Researcher: The target is a hydrogenase maturation protease from Planctomycetota, or possibly one domain of it, and the binder is an 87-residue minibinder.

Target: MKLAALVIGLGNTLRGDDALGPIAAERVRQVVDPQAVRVINRCEPTPDLALELSKTGRAVFLDASIEGPADRVLVRRLQETHAAEALGHQLSLGTLLSLTRRLYDDVPEAFAITFPGRTFELSDRCLTPEAESAVATMVAKTLRVIESKQVIADA

Starting design: MSRRRRRLKREVDEEIEELKENYEPLVDALKERPFPKPVITALEQQFLRQMKPYQVKNEHDEEYKEALEELLKKITKKFEEIIKKRK

A model of the two together, with the target as the first chain:
């Protein structure tokens, strides 16, 4: 049976608010059916994720952003991008989706759910109060996206 | 071998197998698809970058180190074989 959803927490749990993605992803894991929704954590997008993405119809990336509205969780539907020249550095989510389709002929509807981080210092092991309060909203929006059959408008 | 050491060895073996299961299908799929040489090269560089934390993890465990190096050599050879055939 095809996996109903894949949830990917992005970020380094040792770098302050960069832990937001993995923390929100773990909260999602605690409340979903693990046979229907798989949760994976990575420090950054990696090409090996393409196989897992090809096995699901819907994917949500949870991440801290560097920029964005200071107090708002954003939901964005992701688009495939062709960026062969950009592969020399960090892999964008759009390029990862393009890679997924080009390797395995299947690609999910994919969404990024983000909140801007305040600090990314290595010694900071706790979320800031703003990021901590955003976790519940990120989880709620994730659950809505993975349970919804409707296209989610850009937030 | 103590119970603690045997448990740690099993966790290391599972980690190496997971890395293999993640990256071998990727490289095998690349072989069958018409990606340009710069794309294949960039993906190999991304793979090597992702492996660096694992190379320092358990760096004092010679079995882990050898297993990881064997995996790196295998996957890199596959990338290089694909690159050699591209124009």
């Amino acid at each position: 049976m095809k996996l109903a959803a894949l949830v990917i927490g992005l970020g380094n749990t040792l770098r302050g608010d960069d832990a937001l993605g993995p923390i929100a992803a773990e909260r999602v894991r605690q409340v979903v059916d693990p046979q229907a929704v798989r949760v994976i954590n990575r420090c950054e997008p990696t090409p090996d994720l393409a196989l897992e993405l090809s096995k699901t119809g819907r994917a949500v990336f949870l991440d801290a952003s560097i920029e964005g509205p200071a107090d708002r969780v954003l939901v964005r539907r992701l688009q495939e991008t062709h960026a062969a020249e950009a592969l020399g550095h960090q892999l964008s989510l759009g390029t990862l989706l393009s890679l997924t389709r080009r390797l395995y002929d299947d690609v999910p509807e994919a969404f990024a759910i983000t909140f801007p981080g305040r600090t990314f210092e290595l010694s900071d092991r706790c979320l800031t109060p703003e990021a901590e309060s955003a976790v519940a909203t990120m989880v709620a929006k994730t659950l809505r996206v993975i349970e919804s059959k409707q296209v989610i408008a850009d937030a | 071998m103590s119970r603690r050491r045997r448990r740690l060895k099993r966790e290391v073996d599972e980690e190496i197998e997971e890395l293999k299961e993640n990256y071998e299908p990727l490289v095998d799929a690349l072989k069958e698809r018409p990606f340009p040489k710069p794309v294949i090269t960039a993906l190999e560089q991304q793979f090597l970058r992702q492996m660096k934390p694992y190379q320092v993890k358990n760096e004092h465990d010679e079995e882990y180190k050898e297993a990881l190096e064997e995996l790196l050599k295998k996957i890199t050879k596959k990338f290089e074989e694909i690159i050699k055939k591209r124009k």

How does the design sit?

Modeller: It uses two helices and the loop between them. Binder L26, L30, F35 and L43 cover a hydrophobic patch formed by target P47, L99 and L103. Around it, binder N22 and Y23 meet target D48, R33 reaches D105, and Q46, R49 and Q50 lie against P47, H89 and E44, respectively. All structures and outcomes here are computed, with no experimental confirmation.

Researcher: What does the first step, L43S in helix 2, do?

Modeller: Computed binding goes down sharply. The leucine rests on target P47 and L99, while the serine variant has no reliable placement. A small polar side chain probably leaves that hydrophobic surface poorly covered.

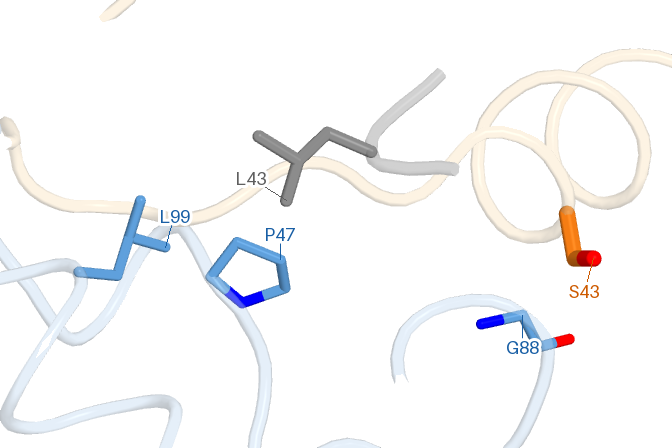
L43S near target P47, G88 and L99, overlaid on the earlier pose, with the old side chain gray, the new one orange and target residues blue. The close-ups each come from a single predicted structure, whose polar contacts are dashed; a bond that most other predictions lack is treated as absent in the text.

Researcher: What about L26K in helix 1, with R49T in helix 2?

Modeller: The pair ranks far lower. In the baseline, L26 touches target P47 and R49 hydrogen-bonds to the backbone of target H89. The variant cannot be placed with confidence, and either mutation could be responsible.

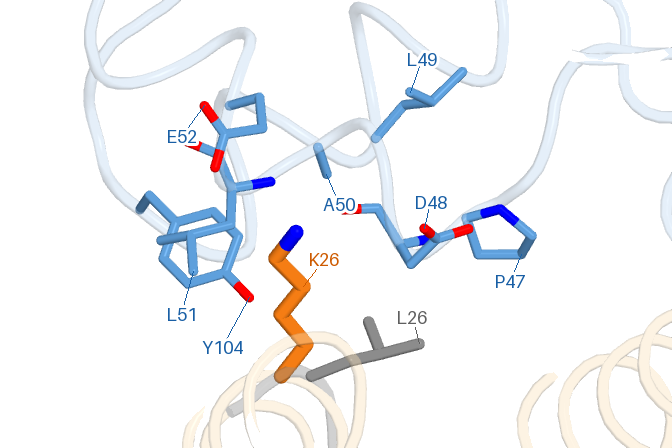
L26K overlaid on the earlier pose, near target P47, D48 and Y104.

Researcher: And L26K with Q50L in helix 2?

Modeller: Predicted affinity is again much lower, with no dependable pose. Q50 normally hydrogen-bonds to target E44 and lies against T46. Both steps share L26K, which suggests a cost for putting charge beside target P47, though neither isolates it.

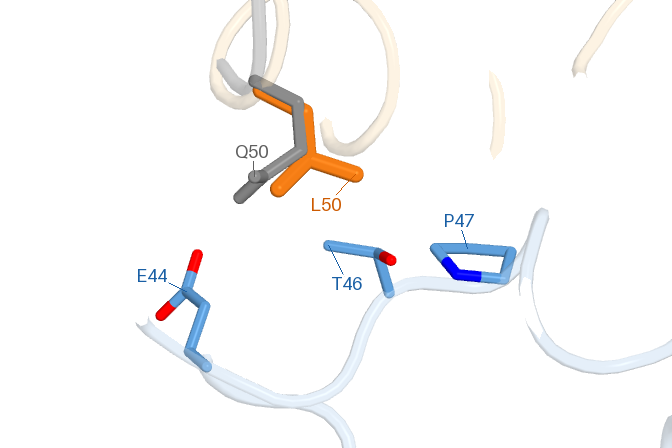
Q50L overlaid on the earlier pose, beside target E44, T46 and P47.

Researcher: How does F35I in the loop fare with Q50K?

Modeller: It ranks lower. The smaller isoleucine keeps target R102 and L103 but no longer reaches L99. K50 gives up the hydrogen bond to target E44 and brings positive charge near target R42, while binder R49 loses its backbone bond. Lost packing and repulsion may both contribute.

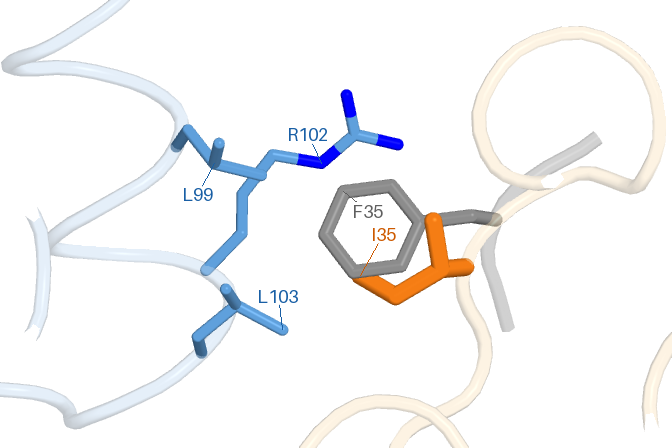
F35I beside target L99, R102 and L103.

Researcher: What happens with R33W, also in the loop?

Modeller: It is predicted to be strongly deleterious, and the pose becomes uncertain. Arginine forms a salt bridge with target D105 and hydrogen-bonds to the backbone of R102 and L103. Tryptophan cannot supply that charge, and its rigid ring may fit poorly.

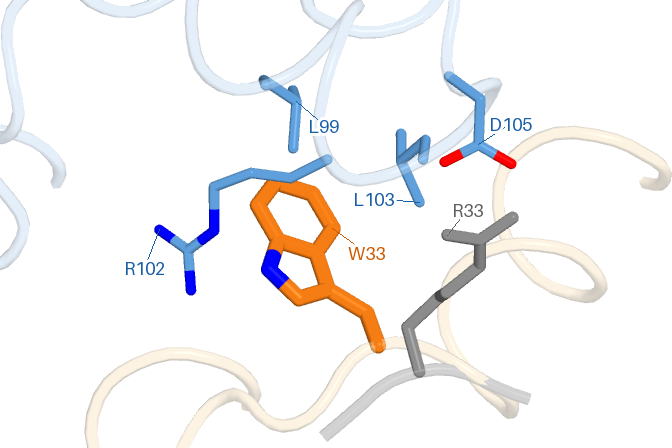
R33W overlaid on the earlier pose, near target R102, L103 and D105.

Researcher: What of N22Y in helix 1, together with Q50L?

Modeller: Computed binding is about unchanged, so the starting design remains the baseline. Y22 adds target E52 to its contact with D48. L50 still lies against target E44 and T46 without the hydrogen bond, and binder Q46 gains a bond to the H89 backbone. Leucine at 50 appears tolerable here, although gains and losses could be cancelling.

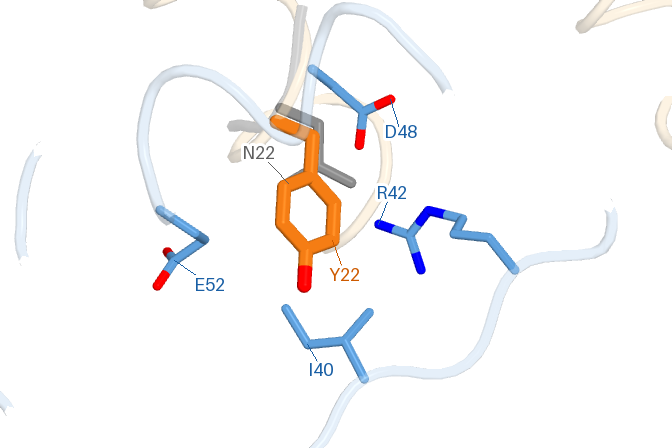
N22Y near target R42, D48 and E52.

Researcher: How about L19I in helix 1 with R33K?

Modeller: This step ranks far higher and becomes the baseline. K33 keeps the salt bridge to target D105 but drops arginine's backbone bonds, and neither residue at 19 touches the target steadily. Elsewhere, binder E18 pairs with target R38, N22 hydrogen-bonds to E52, and L26 reaches L103, while A29 loses Y104 and Q50 loses E44. The binder may be settling differently, but neither mutation can be credited alone.

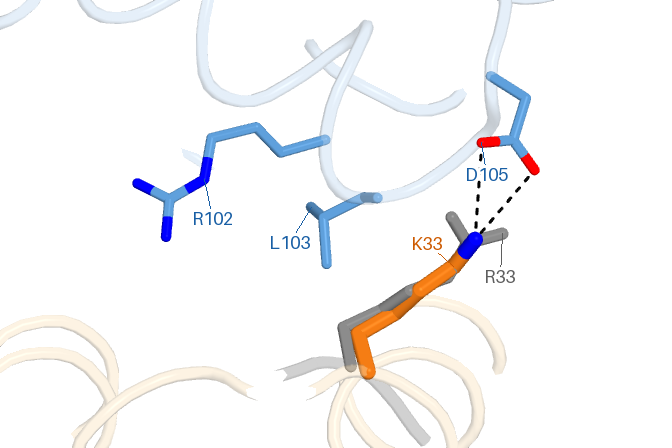
R33K beside target R102, L103 and D105.

Researcher: What do V39E and Q45E do in helix 2?

Modeller: Predicted affinity is higher, and both are carried forward. V39 only grazes target A84 and L87, whereas E39 lies against L87 and forms a salt bridge with R102. Position 45 has no lasting contact either way. Binder E18 also gains target R42, and L43 gains L87. The bridge to R102 is a plausible explanation, though the two mutations are not separated.

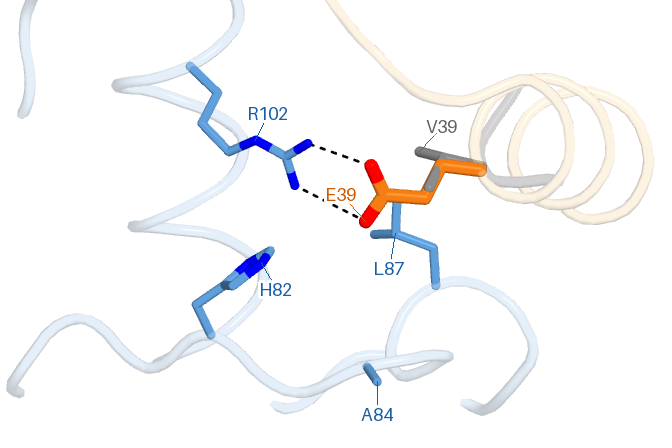
V39E near target A84, L87 and R102.

Researcher: And Q46W, in the same helix?

Modeller: It ranks far lower, with no trustworthy placement. In this baseline, Q46 fits against target P47 and L91 and hydrogen-bonds to the backbone of L87 and H89. Tryptophan is probably too bulky there and cannot reproduce the amide's bonding.

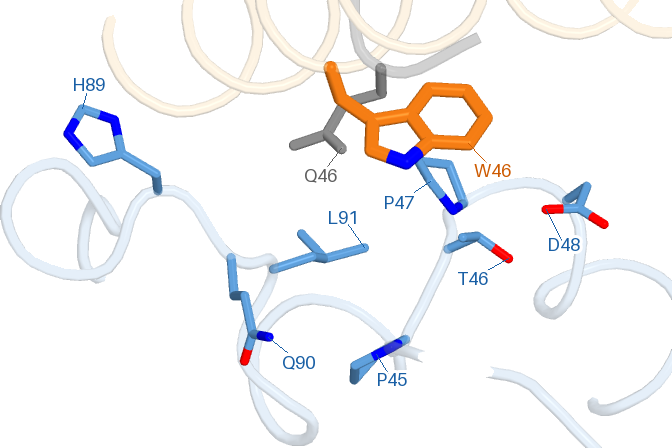
Q46W among target P47, H89 and L91.

Researcher: What follows from L26A with K57M in helix 2?

Modeller: Computed binding goes down a long way, and the pose is unresolved. L26 now spans target P47 and L103, while K57 has no regular contact. The shortened side chain at 26 is the likelier cause.

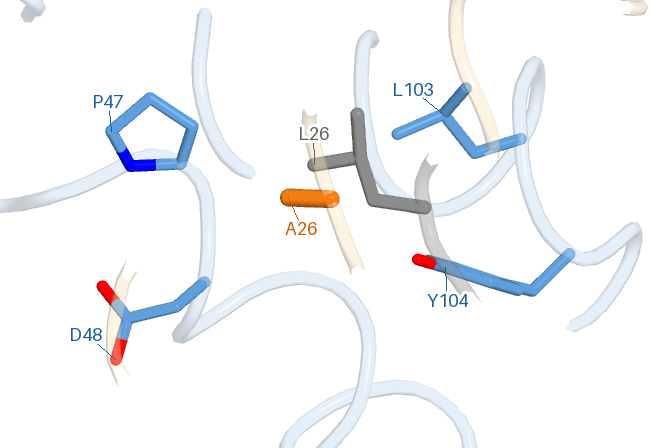
L26A near target P47, L103 and Y104.

Researcher: How does L8E, in a loop near the N-terminus, do with Q46W?

Modeller: The combination is predicted to be strongly deleterious, again without a clear pose. L8 makes no steady contact with the target. Q46W produces a large drop alone, so this says little about L8E.

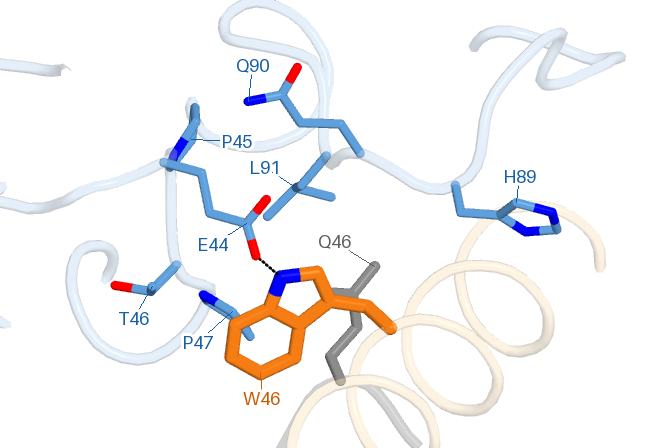
Q46W near target T46, P47, H89 and L91.

Researcher: What about L26Y with P36L in the connecting loop?

Modeller: They rank far lower, and the binder's position is uncertain. Tyrosine may crowd the space leucine fills between target P47 and L103. P36 only brushes target R102, but replacing a proline could reshape the loop, so the cause stays open.

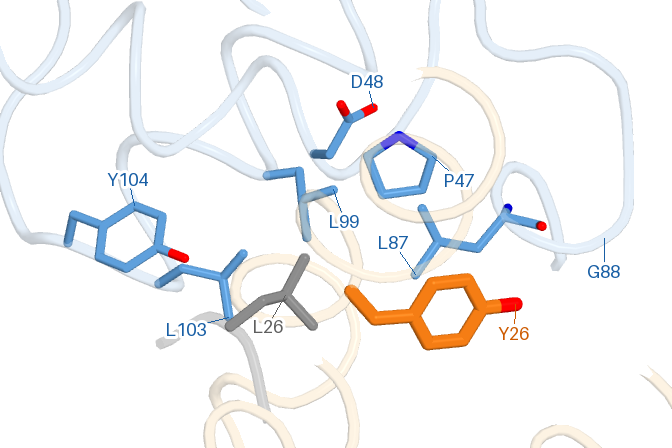
L26Y overlaid on the earlier pose, among target P47, L99, L103 and Y104.

Researcher: And E18R in helix 1 with L26A?

Modeller: Predicted affinity is much lower. E18's salt bridges to target R38 and R42 give way to an arginine near the like-charged R38. A26 keeps its backbone hydrogen bond to target Y104 but loses P47 and L103. Binder N22 also loses its bond to the D48 backbone and its contacts with L51 and E52. Both mutations plausibly cost something.

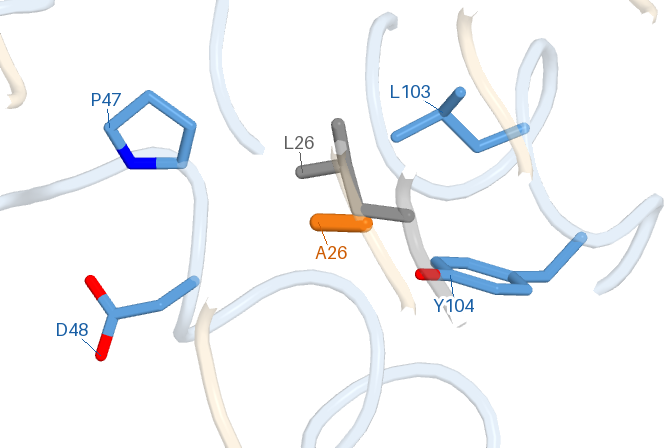
L26A beside target P47, D48, L103 and Y104.

Researcher: What does L26A do alone?

Modeller: It ranks far lower and yields no convincing pose. That isolates the leucine side chain as important, probably because a methyl group cannot span target P47 and L103. It could also account for the drops in both pairs containing L26A.

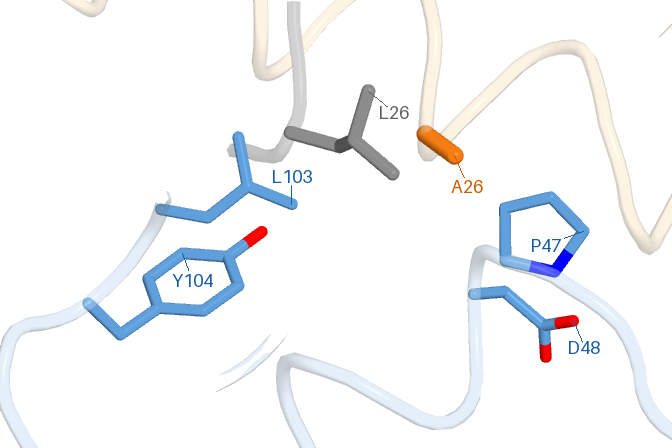
L26A with target P47, L103 and Y104.

Researcher: And L26R?

Modeller: Computed binding goes down steeply here too, with the placement in doubt. Arginine has length, but would bring charge into the hydrophobic space between target P47 and L103. Taken together, the variants suggest that both size and nonpolar character matter.

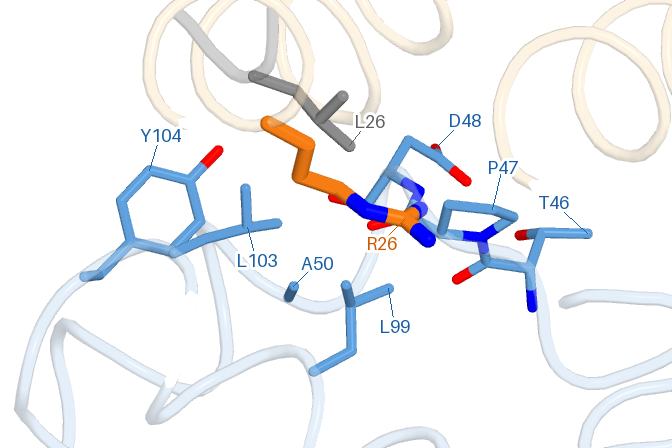
L26R overlaid on the earlier pose, near target P47, L103 and Y104.

Researcher: How do K33Y and E39Y fare?

Modeller: Together they are predicted to be strongly deleterious, leaving no settled pose. Neutral tyrosines cannot replace the salt bridges from binder K33 to target D105 and from E39 to R102. That echoes R33W, although the two losses cannot be weighed separately.

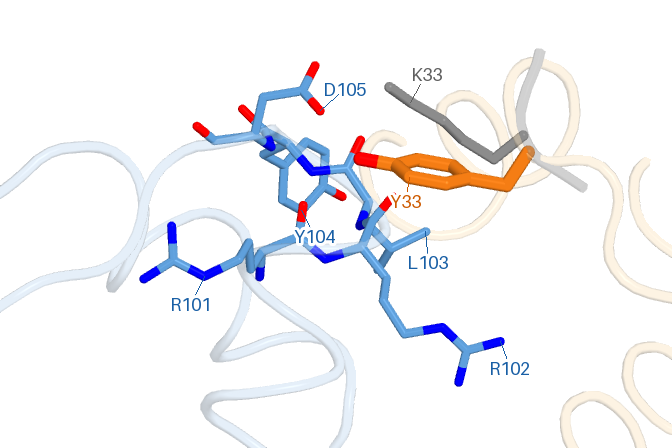
K33Y overlaid on the earlier pose, near target R102, L103 and D105.

Researcher: What happens with P25G in helix 1?

Modeller: It ranks higher and joins the baseline. Proline presses against target L51, while glycine makes only glancing contact with L51 and Y104. Yet binder A29 gains target L103, and Y54 gains L14. Contacts at 25 do not explain the gain; removing a rigid proline may let the helix seat better.

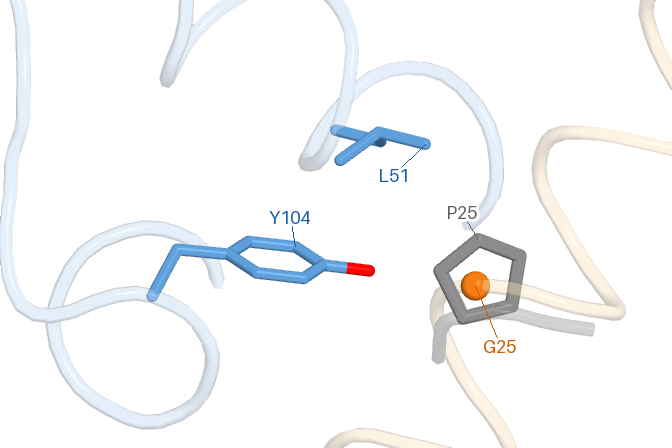
P25G beside target L51 and Y104.

Researcher: And E21F, in that helix too?

Modeller: It is predicted to be neutral and is not kept. Phenylalanine makes firm contact with target L51, which glutamate hardly reaches. However, binder E18 now sits near the like-charged target E52, and Y54 loses L14, possibly offsetting the new packing.

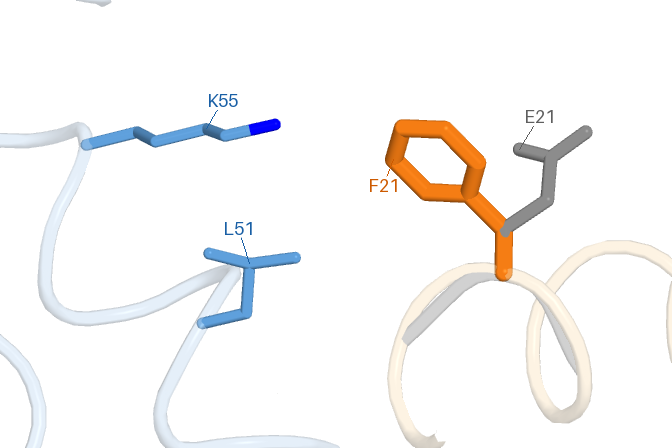
E21F near target L51 and K55.

Researcher: Which design comes out best overall?

Modeller: The one carrying L19I, P25G, R33K, V39E and Q45E. It ranks far higher than the start, and its predicted interface is confident.

Final design: MSRRRRRLKREVDEEIEEIKENYEGLVDALKEKPFPKPEITALEEQFLRQMKPYQVKNEHDEEYKEALEELLKKITKKFEEIIKKRK

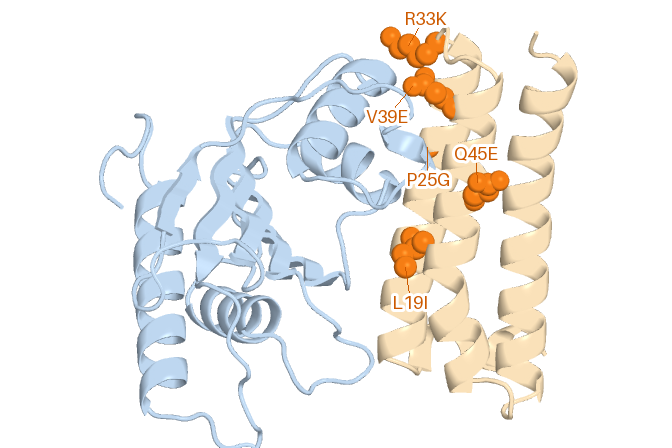
The final complex, with the target pale blue, the binder pale orange and side chains that differ from the start as orange spheres.

Researcher: What does this target want from a binder?

Modeller: The predictions favor a closely fitted hydrophobic center over target P47, L87, L99 and L103. Leucines at binder 26 and 43 have direct support from single mutations, and L30 and F35 complete that surface. Beside them, glutamine at 46 suits the exposed backbone of target L87 and H89.

Around the center, they favor complementary charges: lysine at binder 33 for target D105, glutamate at 39 for R102, and glutamate at 18 for R38 and R42. That evidence comes mostly from paired mutations, so individual shares are uncertain. In the final model, binder N22, R49 and Q50 add polar contacts, I19 meets target R42 and D48, and P53 and Y54 cover L14. Glycine is preferred to proline at 25, and extra packing from 21 brings no predicted gain.

The predictions argue against shrinking or charging binder 26, putting serine at 43, placing tryptophan at 33 or 46 and, less certainly, bringing positive side chains near target R38 and R42.